Engineer: Which surface of the target does this nanobody cover?

Analyst: A patch made mostly of loops on an FKBP-type domain of mouse FKBP10, a peptidyl-prolyl isomerase. All structures and binding effects here are predicted, not measured.

Engineer: The target sequence is GDFVRYHYNGTFEDGKKFDSSYDRSTLVAIVVGVGRLITGMDRGLMGMCVNERRRLIVPPHLGYGSIGVAGLIPPDATLYFDVVLLDVW

The starting nanobody is QVQLVESGGGVVQPGRSLRLSCAASGFTFSKTNMGWYRQAPGKQRELVASIRSDGSSTYYADSVKGRFTISRDNSKNTMYLQMNSLKPEDTAVYYCAKVDFSDGGLADFVWGQGTQVTVSS

Structure prediction before any mutation:
């Protein structure tokens, strides 16, 4: 239920980037633990400390599944998130 | 308001071709990745093909590789799906989709109403 602010890089297993908050120069600000994030990210952010770095490995069933995201995430993709938590409210 | 309108579906015999169009409005089409999904009766909606905003990269499901070609014309705000060598298993409602990326990894889909493709003898 906490508000957090974080940066992330999202990559596929081969290291190809699919998304990054750094590319937008804007922190992600969101409530965690309430289902507003894909399950792997929601769980992976819980319990992080301010300035903690964490690598999250998100299998398809905890990410975007077989539906994927057109133009970004193919079906059944495992996703790698490198997250830096910057703030907790 | 975002609108996606699919057209070009119909009833065709196996081995024939159809070309689907998706007319888009209400957003900056040229900066938006787009995709075609399909849903057969009793099945989950599946990604068929997708194309990046600048046309630089495409994806195809294994079941359609070599038969389907996705394209876009950013000057007309239109995405296309050329479907060749159609098979009965391609029978489905075909949906145009755009995805609004939300911070934190969520994706917000906007779907058209769909166009029916029926392949039968």
């Amino acid at each position: 239920g906490d508000f957090v602010r974080y940066h992330y890089n999202g990559t596929f297993e081969d290291g190809k980037k699919f998304d990054s908050s750094y590319d937008r120069s804007t922190l992600v600000a969101i409530v965690v633990g309430v289902g507003r994030l894909i399950t792997g990210m929601d769980r992976g952010l819980m319990g992080m400390c301010v300035n903690e770095r964490r690598r999250l490995i998100v299998p398809p069933h905890l990410g975007y599944g077989s539906i994927g995201v057109a133009g970004l995430i193919p079906p059944d993709a495992t996703l790698y998130f490198d997250v830096v938590l910057l703030d907790v409210w | 308001q975002v609108q996606l309108v699919e057209s070009g579906g119909g009833v065709v015999q196996p081995g024939r071709s159809l070309r689907l169009s998706c007319a888009a409005s209400g957003f900056t089409f040229s900066k938006t990745n787009m995709g075609w999904y399909r849903q057969a009766p009793g099945k989950q909606r599946e990604l068929v093909a997708s194309i990046r905003s600048d046309g630089s990269s495409t994806y195809y499901a294994d079941s359609v590789k070599g038969r389907f070609t996705i394209s876009r014309d950013n000057s007309k705000n239109t995405m296309y799906l050329q479907m060749n060598s159609l098979k009965p298993e391609d029978t489905a409602v075909y949906y145009c989709a755009k995805v609004d990326f939300s911070d934190g990894g969520l994706a917000d889909f906007v779907w058209g109403q769909g166009t029916q493709v029926t392949v039968s003898s």

Numbering is sequential along each chain, not by an antibody scheme. What does Ala107His in the binder's CDR3 loop do?

Analyst: The starting design has no reliable pose, so its contacts are unknown. This candidate ranks below the parent sequence, meaning the best design so far, and its placement is also uncertain.

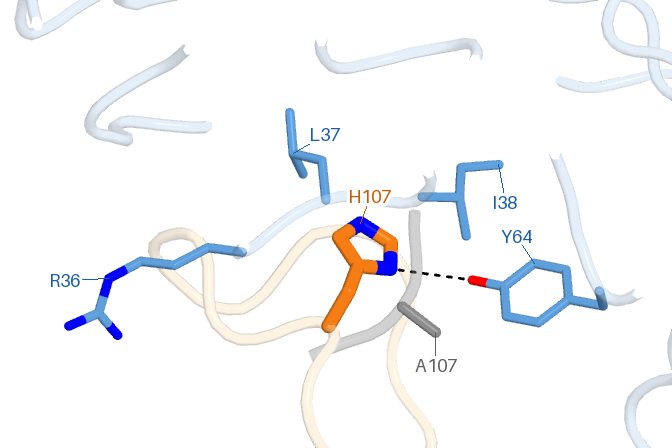
Ala107His near target Arg36, Leu37, Ile38 and Tyr64, with the old side chain gray, the new orange and target residues blue. The close-ups each come from a single predicted structure, whose polar contacts are dashed; a bond that most other predictions lack is treated as absent in the text.

Engineer: And Phe101Ala, also in CDR3?

Analyst: Removing the ring is expected to hurt, though no dependable pose shows why.

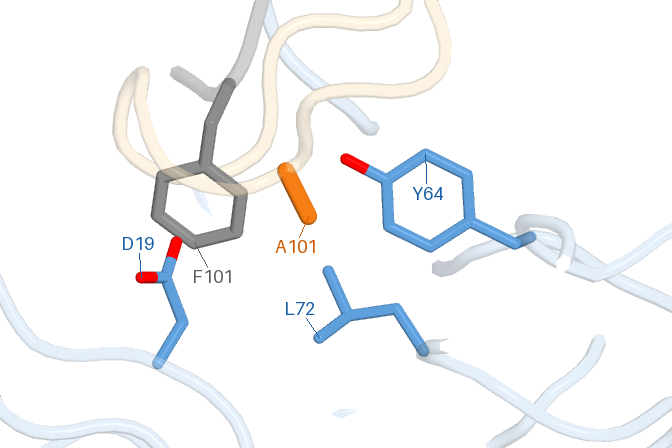
Phe101Ala near target Asp19, Tyr64 and Leu72.

Engineer: Asp103His with Phe109Asn?

Analyst: CDR3 gives up an acid and a phenyl ring, and the candidate ranks worse. Its contacts remain unknown.

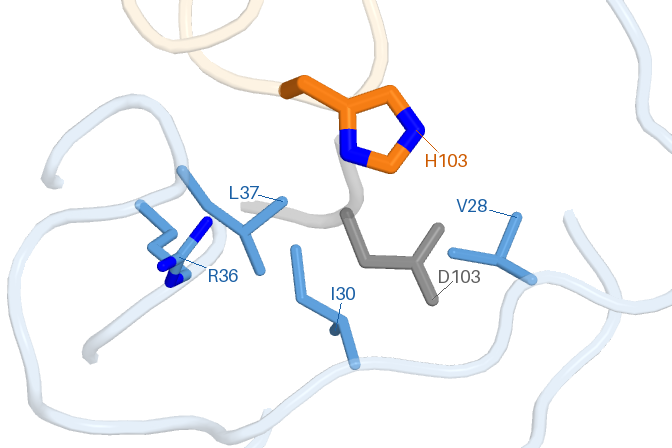
Asp103His near target Val28, Ile30, Arg36 and Leu37.

Engineer: Asn33Phe in CDR1 with Gly104Lys in CDR3?

Analyst: Both add bulk. Together they score below the parent sequence, still without a settled pose.

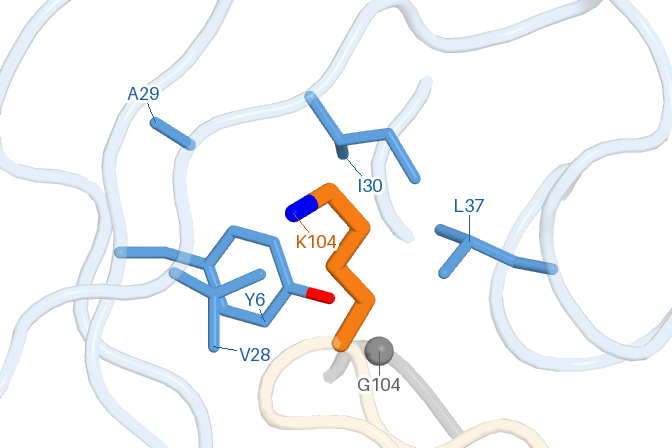
Gly104Lys near target Tyr6, Val28, Ile30 and Leu37.

Engineer: What about Arg52Asn and Tyr59Asn in CDR2?

Analyst: Two large side chains become small amides, and predicted affinity falls. The pose is too uncertain to interpret.

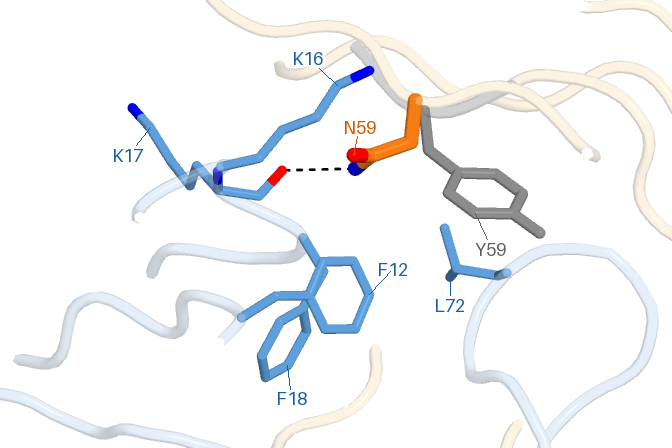
Tyr59Asn near target Phe12, Lys16, Phe18 and Leu72.

Engineer: And Arg52Asn alone?

Analyst: It ranks lower too, again with no structural explanation.

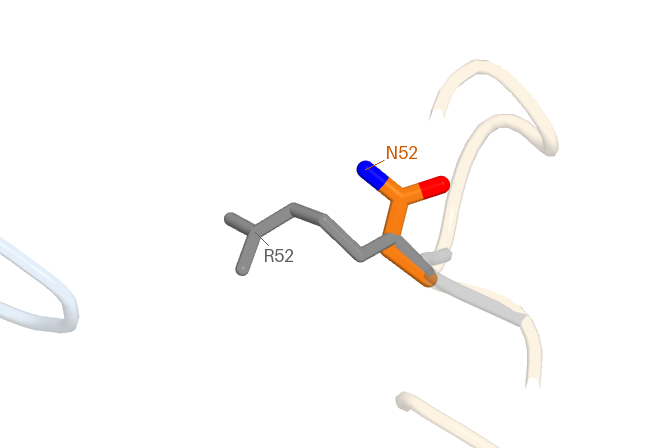
Arg52Asn, with no target residue close enough to draw.

Engineer: Phe109Tyr, in CDR3?

Analyst: This adds a hydroxyl to a ring whose contacts are unknown. The candidate ranks better and becomes the parent sequence. A credible pose appears, with Tyr109 lying against target Ile67 and hydrogen bonding to the backbone of target Gly68. The hydroxyl probably helps fix the ring against that loop.

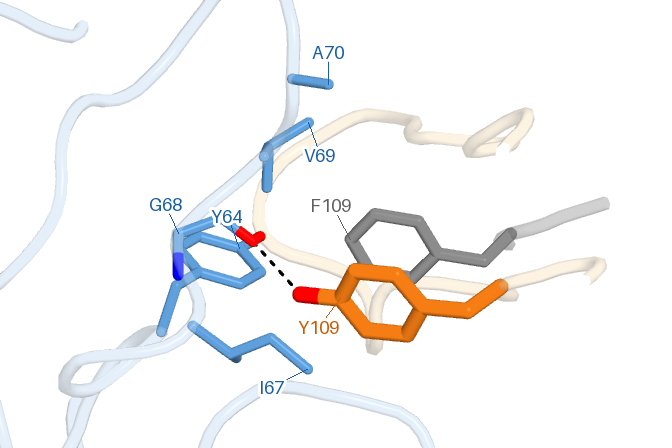
Phe109Tyr near target Tyr64, Ile67, Gly68 and Val69.

Engineer: Asp103Val with Gly105Leu?

Analyst: Binder Asp103 hydrogen bonds to target Tyr6 and Tyr8, rests against Tyr8 and Val28, and forms a salt bridge with Arg24, though the target's like-charged Asp19 is close. The binder's Gly105 backbone bonds to target Tyr64. Predicted affinity falls sharply, and the pose becomes unreliable. Lost polar contacts or crowding by leucine could be responsible.

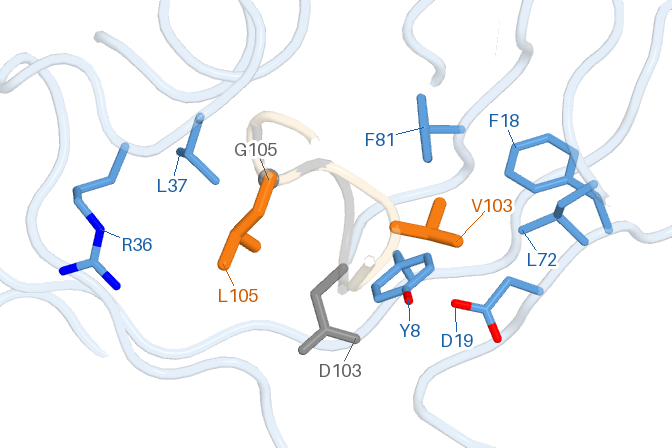
Asp103Val and Gly105Leu near target Tyr8, Asp19, Arg36 and Leu37.

Engineer: How does Phe101Leu fare?

Analyst: Phe101 sits among target Phe18, Asp19, Tyr64, Val69, Leu72 and Ile73. The candidate ranks far higher, and the change is kept. Leu101 touches only Val69, and binder Asp103 loses its contacts with target Tyr6 and Tyr8, so contacts alone do not explain the gain. Perhaps leucine lets the loop settle more easily while keeping hydrophobic bulk that alanine lacks.

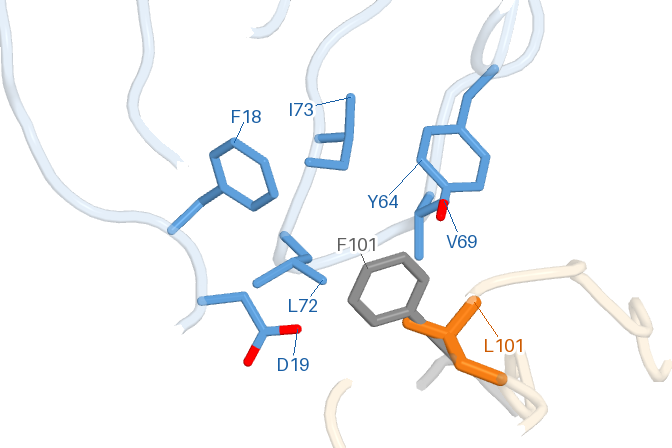
Phe101Leu near target Phe18, Tyr64, Val69 and Leu72.

Engineer: Gly104Arg?

Analyst: Gly104 makes a backbone-to-backbone hydrogen bond with target Ile38. Arginine is expected to hurt. It reaches target Ile30, and binder Leu101 gains contacts, but these apparently do not make up for the backbone bond, which disappears.

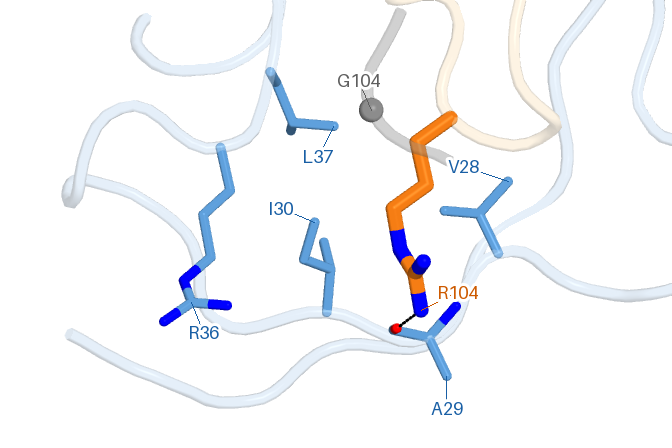
Gly104Arg near target Val28, Ile30, Arg36 and Leu37.

Engineer: And Gly104Lys on its own?

Analyst: It replaces the same glycine bonded to target Ile38, and scores below the parent sequence. Lysine lies against target Ile30 and Leu37 without that bond, suggesting that its side chain displaces the backbone.

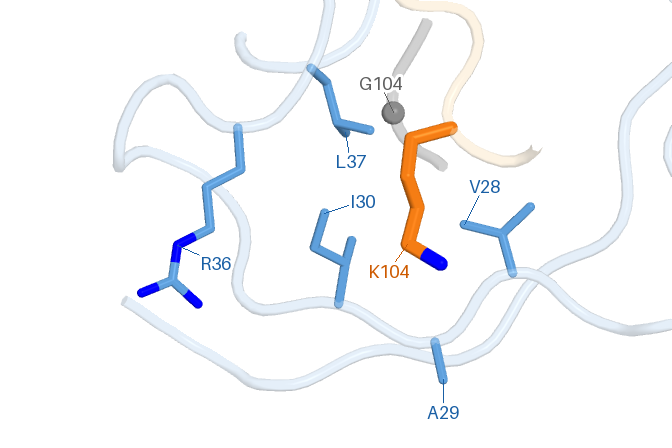
Gly104Lys near target Val28, Ile30, Arg36 and Leu37.

Engineer: Ala107Pro with Asp108Lys?

Analyst: In CDR3, Ala107 touches target Tyr64, while Asp108 has no consistent partner. Predicted affinity rises, and both changes join the parent sequence. Pro107 still touches Tyr64, and Lys108 also lacks a consistent partner. Proline may stiffen the loop, or the charge reversal may help, but their effects cannot be separated.

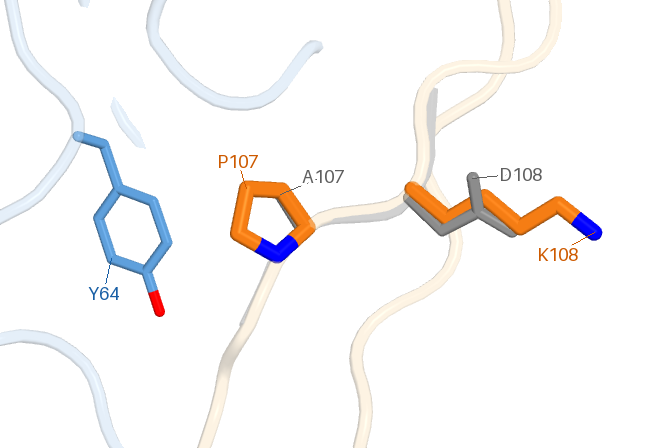
Ala107Pro and Asp108Lys near target Tyr64.

Engineer: What does Asp103Tyr do?

Analyst: Asp103 now only grazes target Val28. The candidate ranks far worse. Tyr103 leans on Val28 and its backbone bonds to target Tyr6, while binder Leu101 gains target Tyr64. These contacts do not account for the drop; the loop may need aspartate's charge or smaller size.

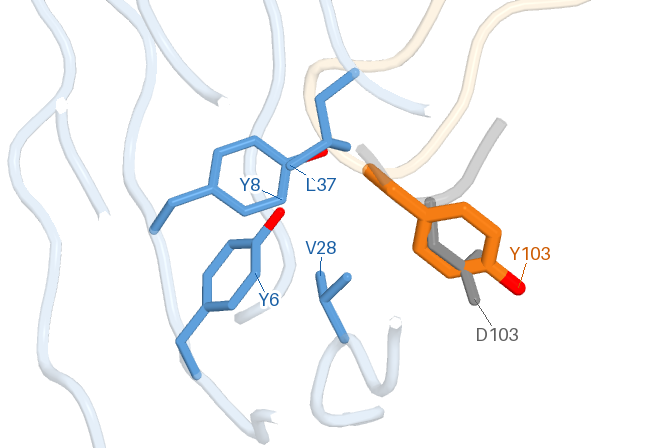
Asp103Tyr near target Tyr6, Tyr8, Val28 and Leu37.

Engineer: Gly104Phe with Tyr109Arg?

Analyst: Gly104 bonds to target Ile38, and Tyr109 engages target Ile67 and Gly68. The pair scores far below the parent sequence and leaves no trustworthy pose, plausibly because two anchors are disturbed at once.

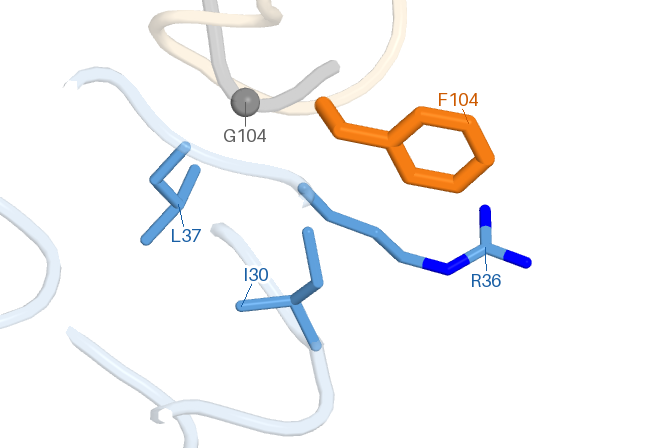
Gly104Phe near target Ile30, Arg36 and Leu37.

Engineer: And Gly104Ser with Tyr109Trp?

Analyst: The same contacts with target Ile38, Ile67 and Gly68 are involved. Predicted affinity falls steeply, and the pose is again uncertain. Tryptophan is aromatic but lacks tyrosine's hydroxyl, although this pair cannot show whether that matters.

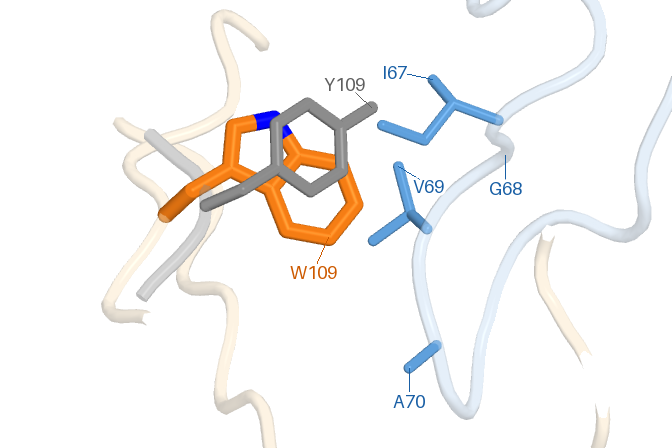
Tyr109Trp near target Ile67, Gly68, Val69 and Ala70.

Engineer: Gly104Ser alone?

Analyst: Only the glycine bonded to target Ile38 changes, and the candidate ranks far lower. Serine bonds to the backbone of target Arg36 instead. Even a small side chain seems to upset the fit, so the previous result need not be due to tryptophan.

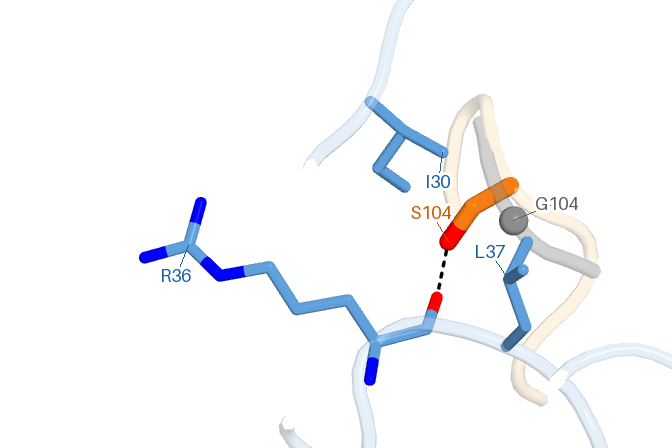
Gly104Ser near target Ile30, Arg36 and Leu37.

Engineer: Ser102Ala with Leu106Phe?

Analyst: In CDR3, Ser102 brushes target Arg36, and Leu106 nestles against target Arg36, Leu37 and Ile38. The pair is expected to hurt. Ala102 has no lasting contact, Phe106 keeps Arg36 and Leu37 but loses Ile38, and binder Gly104 loses its backbone bond. Binder Arg52 also nears the like-charged target Lys16. The rigid ring may shift the loop, though neither change is isolated.

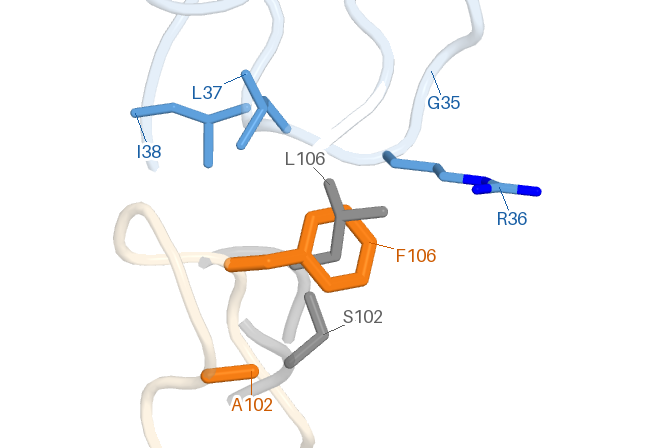
Leu106Phe and Ser102Ala near target Gly35, Arg36, Leu37 and Ile38.

Engineer: Thr58Val in CDR2 with Gly105Lys?

Analyst: Thr58 lightly touches target Gly71, and Gly105 bonds through its backbone to target Tyr64. This candidate ranks far worse. Val58 has no stable contact, while Lys105 keeps the bond and reaches target Ile30. New hydrogen bonds appear elsewhere, so the contacts give no clear reason. Losing glycine's flexibility might strain the loop.

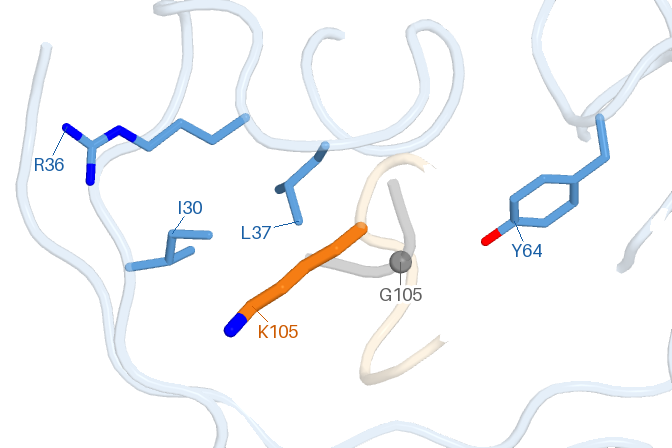
Gly105Lys near target Ile30, Arg36, Leu37 and Tyr64.

Engineer: Gly104Leu?

Analyst: This again replaces the glycine bonded to target Ile38, and predicted affinity falls sharply. Leucine keeps the bond and fits against target Tyr8, Met41 and Phe81, while binder Leu106 loses target Arg36. The bond alone is therefore not enough; the loop probably relies on glycine's size or backbone freedom.

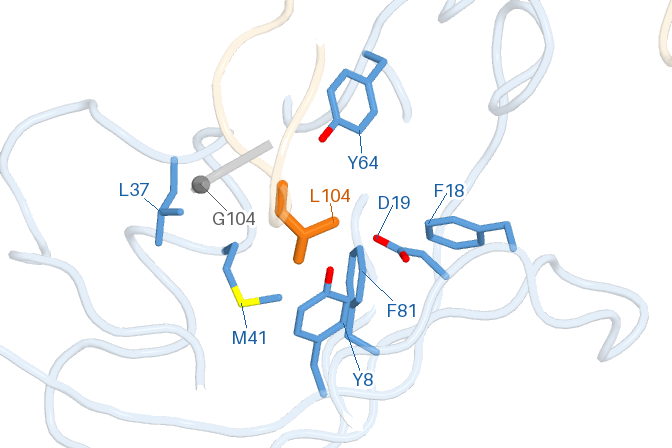
Gly104Leu near target Tyr8, Met41, Tyr64 and Phe81.

Engineer: Which design comes out best overall?

Analyst: The one carrying Phe101Leu, Ala107Pro, Asp108Lys and Phe109Tyr. It ranks far above the start and has a confidently predicted interface. Its sequence is QVQLVESGGGVVQPGRSLRLSCAASGFTFSKTNMGWYRQAPGKQRELVASIRSDGSSTYYADSVKGRFTISRDNSKNTMYLQMNSLKPEDTAVYYCAKVDLSDGGLPKYVWGQGTQVTVSS

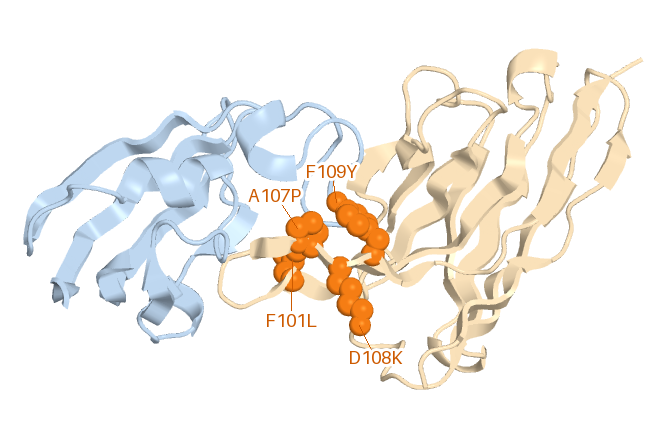
The final complex, with the target pale blue, the binder pale orange and side chains that differ from the start as orange spheres.

Engineer: So what does this target want from a binder?

Analyst: The predictions favor a CDR3 that combines hydrophobic packing with backbone hydrogen bonds. Binder position 109 suits tyrosine, with its ring on target Ile67 and a bond to target Gly68. Position 101 suits a medium hydrophobic residue, leucine, which joins binder Val99 on target Val69. Glycines at 104 and 105 bond to target Ile38 and Tyr64. Binder Leu106 covers target Arg36 through Ile38, and binder Pro107, favored together with Lys108, meets Tyr64.

Outside CDR3, binder Tyr37 and Trp111 meet target Ile67, binder Tyr37, Leu47 and Ser50 surround target Ala70, binder Asn33 touches target Gly71, and binder Tyr59 lies on target Pro74 and Pro75. No candidate tests those binder positions singly.

The predictions argue most consistently against replacing binder Gly104. They also disfavor tyrosine at 103 and, from paired changes only, bulk at 105 or phenylalanine at 106. Extra contacts alone are a poor guide, since several candidates gain them while predicted affinity falls.